Student: How does a nanobody grip a site that puts oily side chains, exposed strand backbone and acidic groups side by side? The target is a DUF4318 domain-containing protein from Caproiciproducens.

Target sequence: MRGLFKKGFDIQLEDSLHYPSSDRIRKAIAAFCTDDGQKYEFINGDGSVIFKLNSILYEVTVNTSRGGYFLHCKEV

Starting nanobody: QVQLVESGGGLVQAGGSLRLSCAASGSDFIVRSIGWYRQAPGKQREVVATSSLSGLKLYADSVKGRFTISRDNDKNTVDLQMNNLKPEDTADYYCRATVEDSLGELDHYWGQGTQVTVSS

Computed backbone of the complex, before any changes:
């Protein structure tokens, strides 16, 4: 499904009260992609999380709201 | 085999609200992910919001804060509450599900779509 996720999207976490570690971020993205049947690949193992989703690269940042922490994925 | 039936589309003024609903029916299946995609004239189909079995919800940047996805696993339904609608939300809205069969194989299903038109 090329281009379906466009320039950016948010992922709401089940546990939004604790700042997510890099491992939790990777696990959340992997769980989402697996459940949604999307092809994905993580580009590196440390630093900012960068992953490929259907041939498009995304960088993950942790943002905050009144409901706690969530992931913002922006095309790079 | 799974069937997806959508409802709730229509014509609404800018600033208004609509609620879309999608029901998945069939036998011997598990809905892994279910959500809403949209396609405006001349544009590619894009994600709006999805809900995974693992409890994660995804929202496109263009709709976050205005749209809310909710899922009922007992009824195999997903609803999309659309608030503060804008003319750029005008599109055909499609329900899509990723389904696991009794053999553990994943397959993808689309609904036929429901039109949402937001007038200024």
């Amino acid at each position: 499904m090329r281009g379906l996720f466009k320039k950016g999207f948010d992922i709401q976490l089940e546990d939004s009260l604790h700042y997510p570690s890099s491992d939790r971020i990777r696990k959340a993205i992997a769980a989402f992609c697996t459940d949604d049947g999307q092809k994905y690949e993580f580009i590196n193992g440390d630093g900012s999380v960068i992953f490929k989703l259907n041939s498009i690269l995304y960088e993950v940042t942790v943002n905050t709201s009144r409901g706690g922490y969530f992931l913002h994925c922006k095309e790079v | 085999q799974v069937q997806l039936v959508e409802s709730g589309g229509g014509l609404v003024q800018a600033g208004g609200s609509l609620r879309l609903s999608c029901a998945a029916s069939g036998s011997d299946f598990i809905v892994r992910s279910i959500g809403w995609y949209r396609q405006a004239p001349g544009k590619q189909r894009e994600v709006v919001a999805t809900s995974s079995l693992s409890g994660l919800k995804l929202y496109a940047d263009s709709v976050k804060g205005r749209f809310t996805i909710s899922r009922d696993n007992d009824k195999n339904t997903v609803d999309l509450q659309m608030n503060n609608l804008k003319p750029e939300d005008t599109a055909d809205y499609y329900c899509r599900a990723t389904v696991e069969d009794s053999l553990g194989e994943l397959d993808h299903y689309w609904g036929q779509g429901t039109q949402v038109t937001v007038s200024s």

Tutor: Burying the oily groups sheds water, but polar groups buried with them need new partners. Every structure and outcome here is a computed prediction, with no measurement behind it. Numbering runs sequentially along each chain, without an antibody scheme.

Student: The first step is T98V+H108K in the binder's CDR3. T98 rests on target D36 and hydrogen-bonds to its backbone, while H108 grazes target D36 and G37. Tell me if this compromises binding.

Tutor: It doesn't; predicted binding strengthens, and this becomes the current lead. V98 still rests on D36, binder R96 gains a hydrogen bond to the D36 backbone, and K108 lies against G37, bonding to its backbone. Lysine's reach may help, but neither substitution can be credited alone.

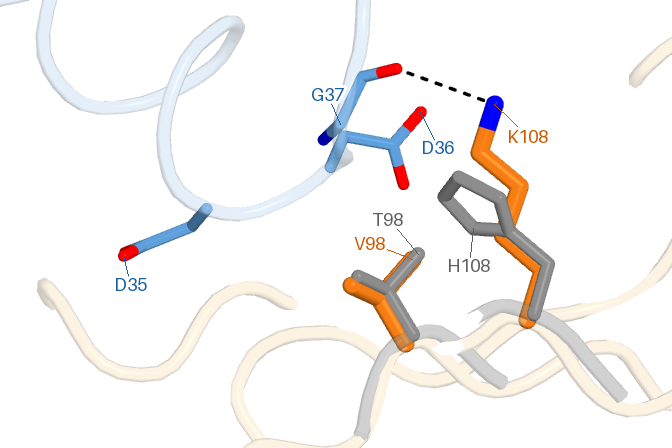
T98V+H108K beside target D35, D36 and G37, with old side chains gray, new ones orange and target residues blue. In every panel, a dashed line is a polar contact in that particular model; the discussion ignores those that don't recur across predictions.

Student: In CDR1, S33 sits against target D36 and hydrogen-bonds to it. State whether S33R is favourable or unfavourable.

Tutor: Strongly unfavourable in the prediction, with no reliable binding arrangement. Arginine complements the acid's charge but is probably too large here.

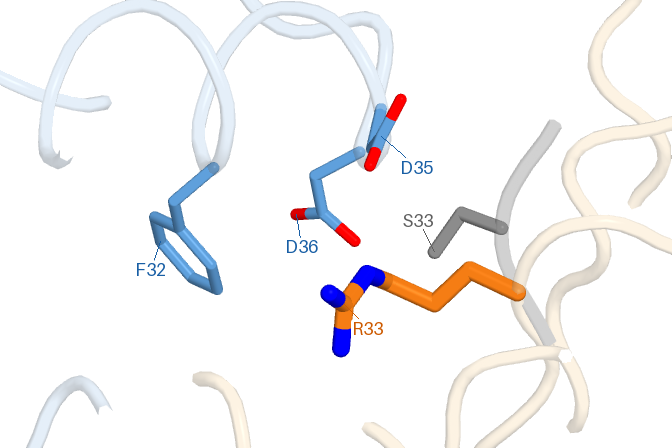
S33R near target F32, D35 and D36.

Student: L58, in CDR2, nestles against target F5, F9 and F32, and V98 touches target D36. Does L58F+V98L make a better binder?

Tutor: No, a much worse one is predicted, without a dependable placement. Both side chains grow, so crowding is plausible at either position.

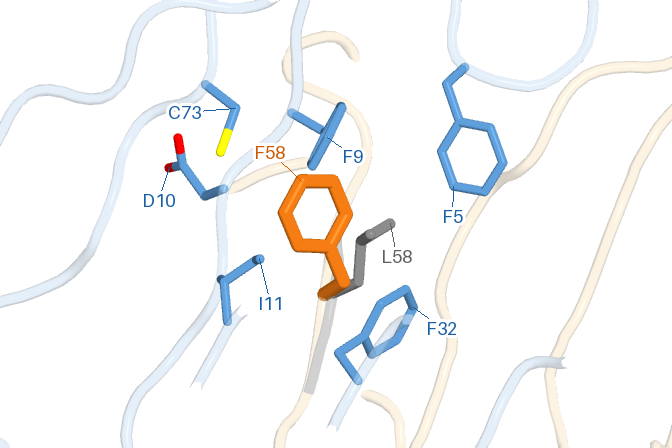
L58F overlaid on the earlier pose, near target F5, F9 and F32.

Student: R32, in CDR1, forms a salt bridge with target D35. Tell me if R32K compromises binding.

Tutor: No, predicted binding is intact, though about the same, so the lead keeps arginine. Lysine preserves both contact and salt bridge, suggesting either positive group serves.

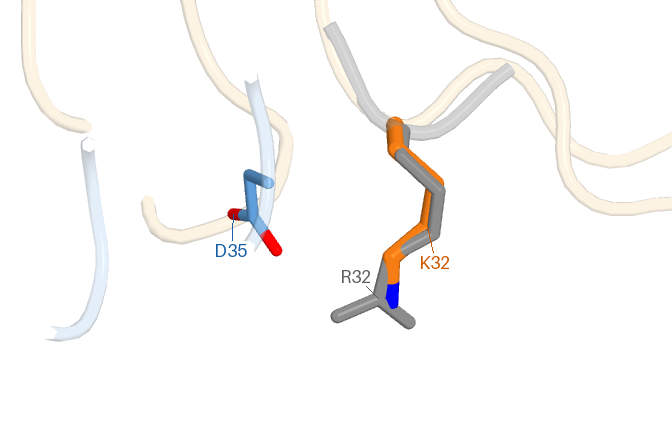
R32K beside target D35.

Student: And R32L, replacing that same partner of D35: favourable or unfavourable?

Tutor: Very unfavourable; the model cannot dock it convincingly. Leucine offers the carboxylate no partner. Together with the lysine result, that points to charge as what matters.

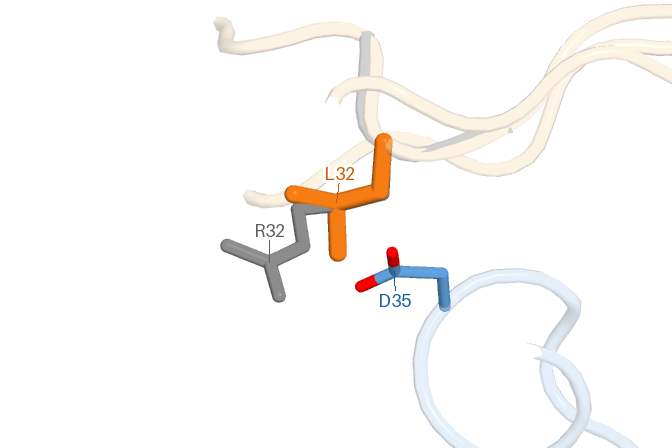
R32L overlaid on the earlier pose, beside target D35.

Student: S52, in CDR2, also lies against target D35. Does S52I improve the binder?

Tutor: No, it is predicted to be far worse. The binder docks differently, with I52 against target I50 and V76. A branched, oily group probably fits poorly beside D35.

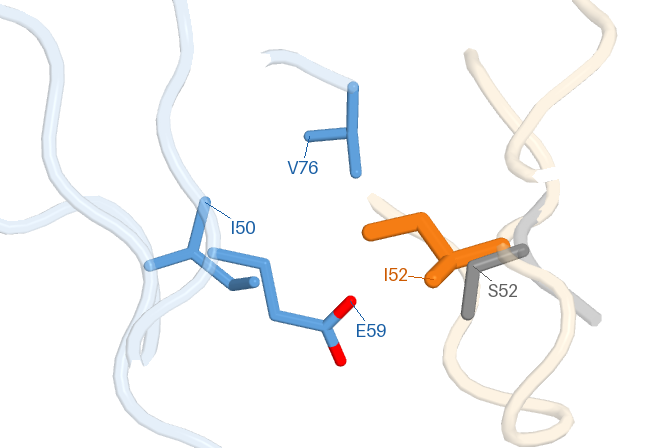
S52I near target I50, E59 and V76, with the old binder overlaid on the new pose.

Student: Back to L58 and its target phenylalanines, F5, F9 and F32. Tell me if L58I compromises binding.

Tutor: Yes, computed binding weakens. Isoleucine keeps F9 and F32 but loses F5, and a new backbone hydrogen bond from binder L53 to target D35 doesn't compensate. These residues are isomers, so shape seems to matter: leucine branches farther from the backbone.

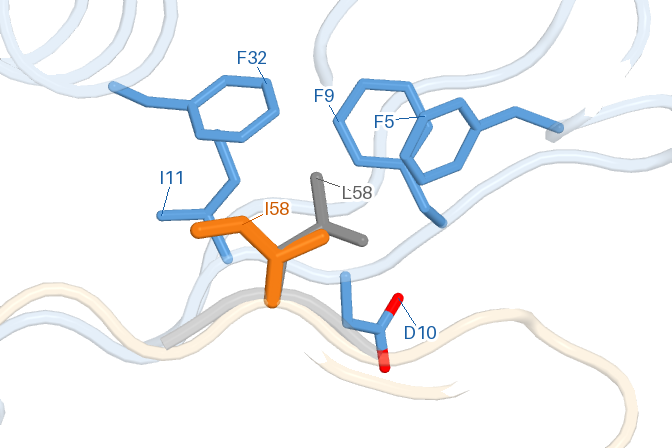
L58I among target F5, F9 and F32.

Student: S33 hydrogen-bonds to target D36, and G55, in CDR2, just brushes target E14. State whether S33D+G55A is favourable or unfavourable.

Tutor: Heavily unfavourable, with no trustworthy complex predicted. Aspartate would face another acid, and alanine may strain a loop shape that glycine permits. Either could be responsible.

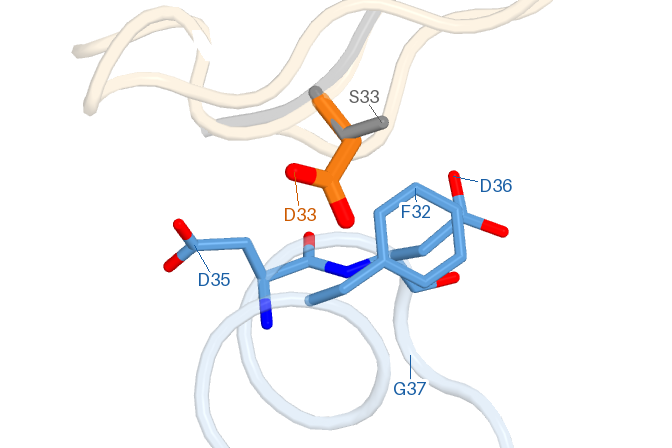
S33D overlaid on the earlier pose, near target D35 and D36.

Student: Does G55N+K108L make a better binder? G55 skims target E14, and K108 bonds to the backbone of target G37.

Tutor: No, the prediction is much worse and the placement uncertain. Leucine cannot make lysine's hydrogen bond, but losing glycine may also matter.

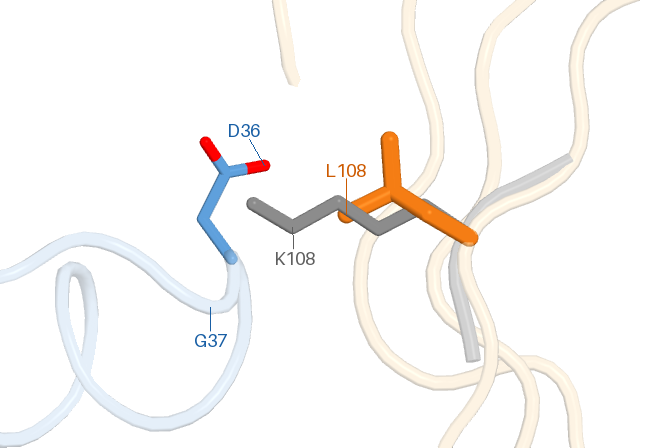
K108L overlaid on the earlier pose, near target D36 and G37.

Student: V98 leans on target D36. Tell me if V98Y compromises binding.

Tutor: Yes, severely in the model, which finds no credible arrangement. Compact threonine and valine both fit here, so the ring is probably too bulky.

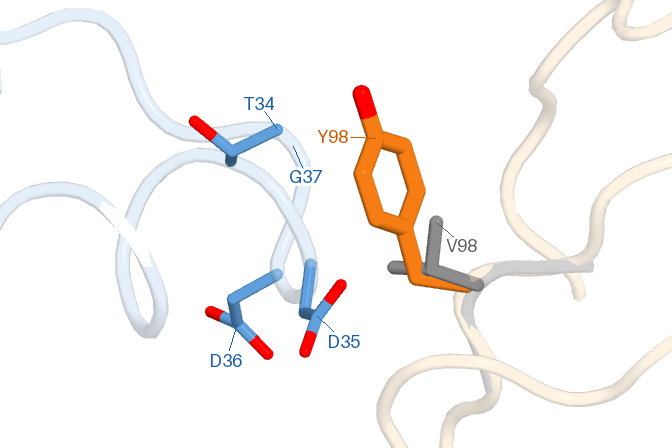
V98Y overlaid on the earlier pose, near target D35, D36 and G37.

Student: Is S52Y favourable or unfavourable, at the serine touching target D35?

Tutor: Predicted to be very unfavourable, with no clear docking. Tyrosine retains a hydroxyl but holds it far out on a ring. As with isoleucine, space looks limiting.

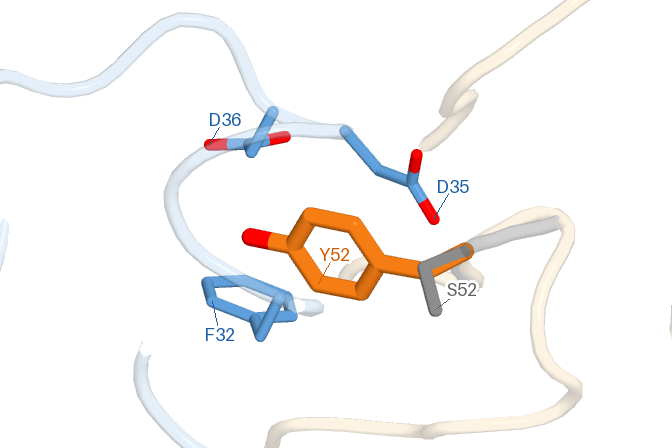
S52Y overlaid on the earlier pose, near target F32, D35 and D36.

Student: R96, in CDR3, holds target D36 through a salt bridge and a hydrogen bond to its backbone. Does R96Y improve matters?

Tutor: No, expected binding is far worse. Tyrosine only grazes target M1 and D36, and binder K108 no longer lies against target G37, although binder L53 gains a backbone bond to target D35. Losing arginine's double hold is the likely cause.

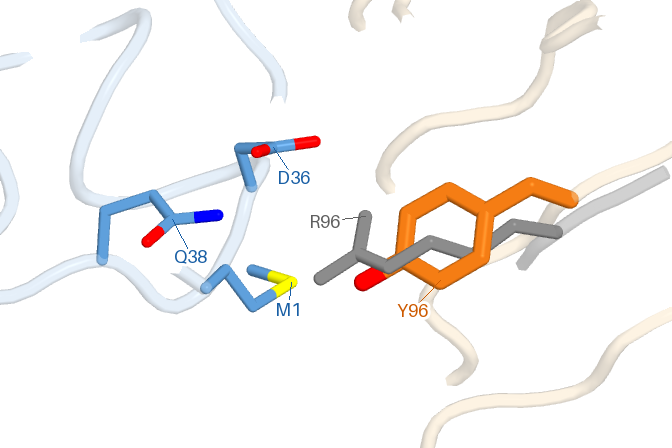
R96Y near target M1, D36 and Q38.

Student: L53, in CDR2, makes faint contact with target D35, while L58 sits among the phenylalanines. Tell me if L53Q+L58R compromises binding.

Tutor: Yes, greatly; no convincing complex is predicted. Burying a charge in an oily patch is probably costly, though glutamine's share is unknown.

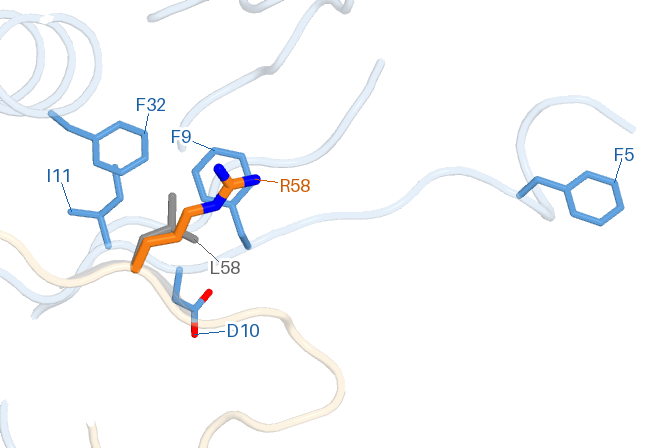
L58R near target F5, F9 and F32.

Student: R96 bridges to target D36, and V98 rests on it. State whether R96F+V98N is favourable or unfavourable.

Tutor: Sharply unfavourable in the model, with the docking unresolved. Phenylalanine, like tyrosine, cannot form the salt bridge, which may be explanation enough. Asparagine can't be judged separately.

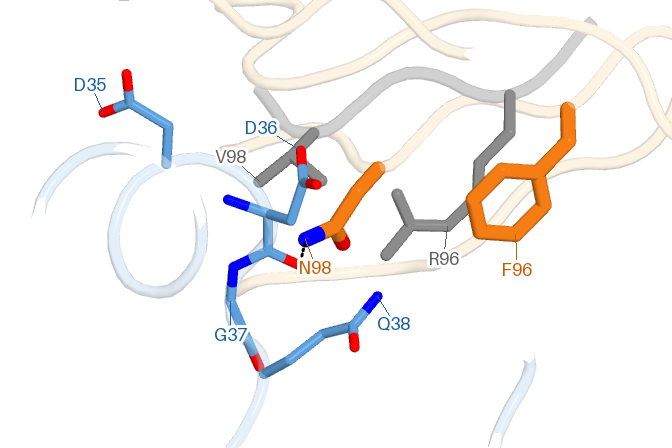
R96F+V98N near target D35, D36, G37 and Q38.

Student: In CDR2, T50 touches target F32, while Y59 touches target Q12 and pairs backbones with target D10. Does T50R+Y59R make a better binder?

Tutor: No, a far worse one is predicted. R50 gains a salt bridge with target D36, R59 keeps the backbone pairing, and binder D61 bonds to target H72. However, the F32 and Q12 contacts go, and binder S33, Y37 and E46 lose their packing against target D36, L4 and K6 respectively. The new bonds apparently cannot repay that disrupted fit.

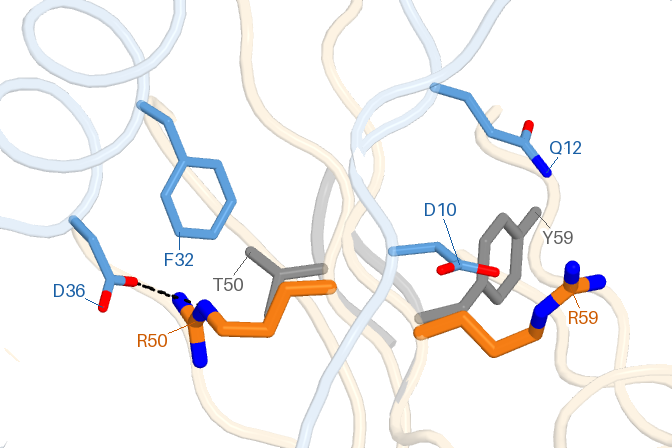
T50R+Y59R near target D10, Q12, F32 and D36.

Student: Tell me if S52N compromises binding, again at the serine against target D35.

Tutor: Yes, predicted binding weakens, though less drastically than with isoleucine or tyrosine. Asparagine hydrogen-bonds to D35, but binder S54 loses its own bonding to that residue. Even modest growth seems to displace a neighbour.

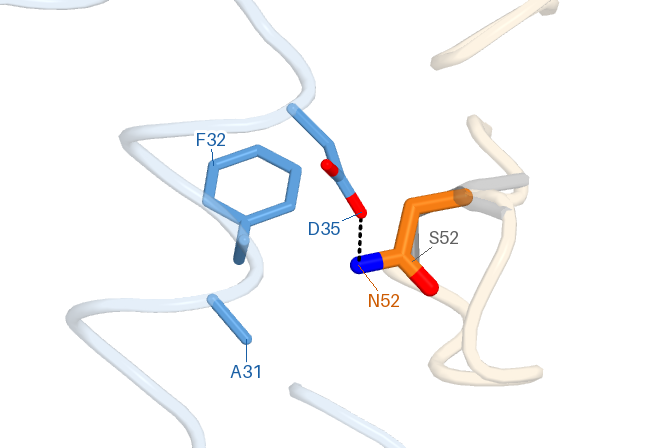
S52N near target A31, F32 and D35.

Student: E100, in CDR3, has no lasting contact with the target. Is E100Q favourable or unfavourable?

Tutor: Favourable in the prediction, and it becomes the current lead. Glutamine makes no lasting contact either, so contacts don't explain the gain. Removing a negative charge might ease longer-range repulsion from the target's acids.

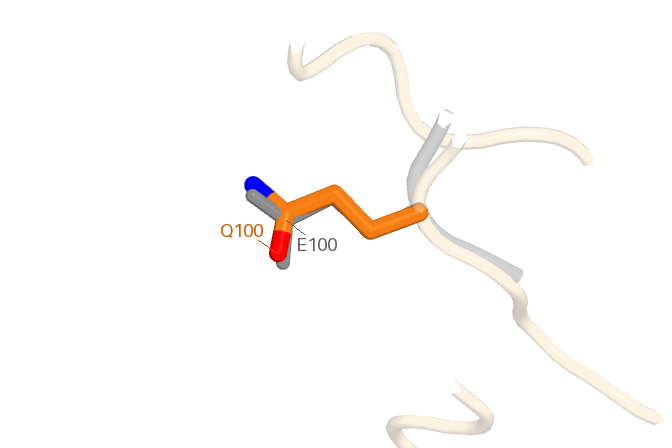
E100Q, with no target residue close enough to draw.

Student: S54, in CDR2, hydrogen-bonds to target D35 through its backbone. Does S54A make a better binder?

Tutor: No, predicted binding is about the same, so serine stays. Alanine keeps the backbone bond, and binder L53 adds another to D35. The hydroxyl appears dispensable.

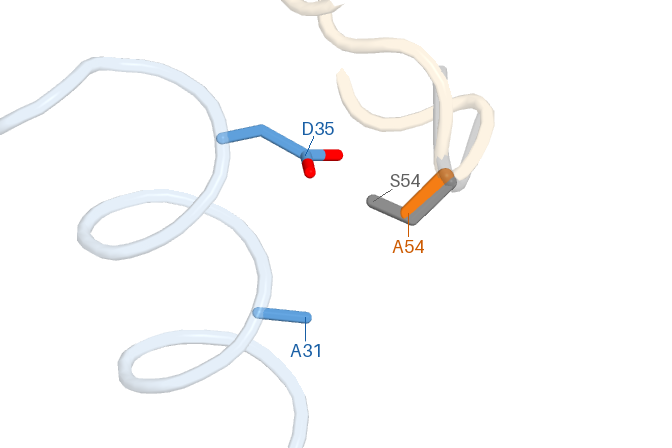
S54A near target A31 and D35.

Student: Which design comes out best overall?

Tutor: The one carrying T98V+H108K+E100Q. It is predicted to bind far better than the starting nanobody, with a confidently modelled interface.

Final nanobody: QVQLVESGGGLVQAGGSLRLSCAASGSDFIVRSIGWYRQAPGKQREVVATSSLSGLKLYADSVKGRFTISRDNDKNTVDLQMNNLKPEDTADYYCRAVVQDSLGELDKYWGQGTQVTVSS

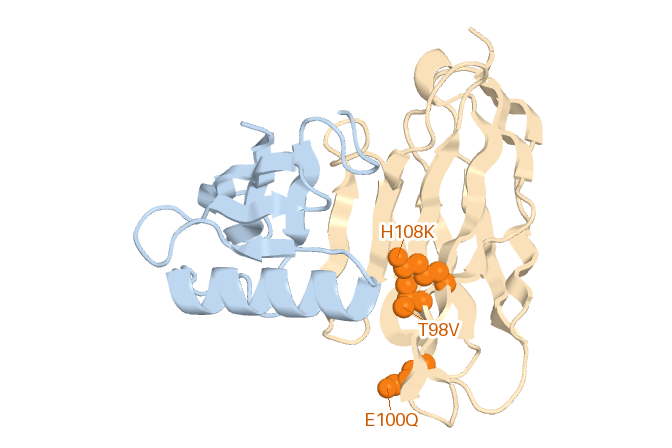
The whole final complex, with the target pale blue, the binder pale orange and side chains that differ from the start as orange spheres.

Student: So what does this target want from a binder?

Tutor: Around the target's helical acids, the predictions favour well-placed positive charges: binder arginine or lysine at 32 for D35, and arginine at 96 for D36. Serines at 33 and 52 and compact valine at 98 fit close to those acids, while 54 accepts serine or alanine. Lysine at 108 reaches target G37, and neutral glutamine is preferred to glutamate at 100.

For the oily patch, they favour leucine at 58 against target F5, F9 and F32. Binder L56 covers target I11, L13, A28 and F32, though no step varies it.

The modelled interface also relies on backbone pairing, of binder K57, Y59 and D61 with target Q12, D10 and G8. In the framework, binder Y37 and V47 cover target L4, and binder E46 and K64 form salt bridges with target K6 and D10.

The predictions argue against adding bulk at 33, 52 or 98, removing the charge at 32 or 96, reshaping the side chain at 58, and gaining a new bond at the expense of the surrounding fit.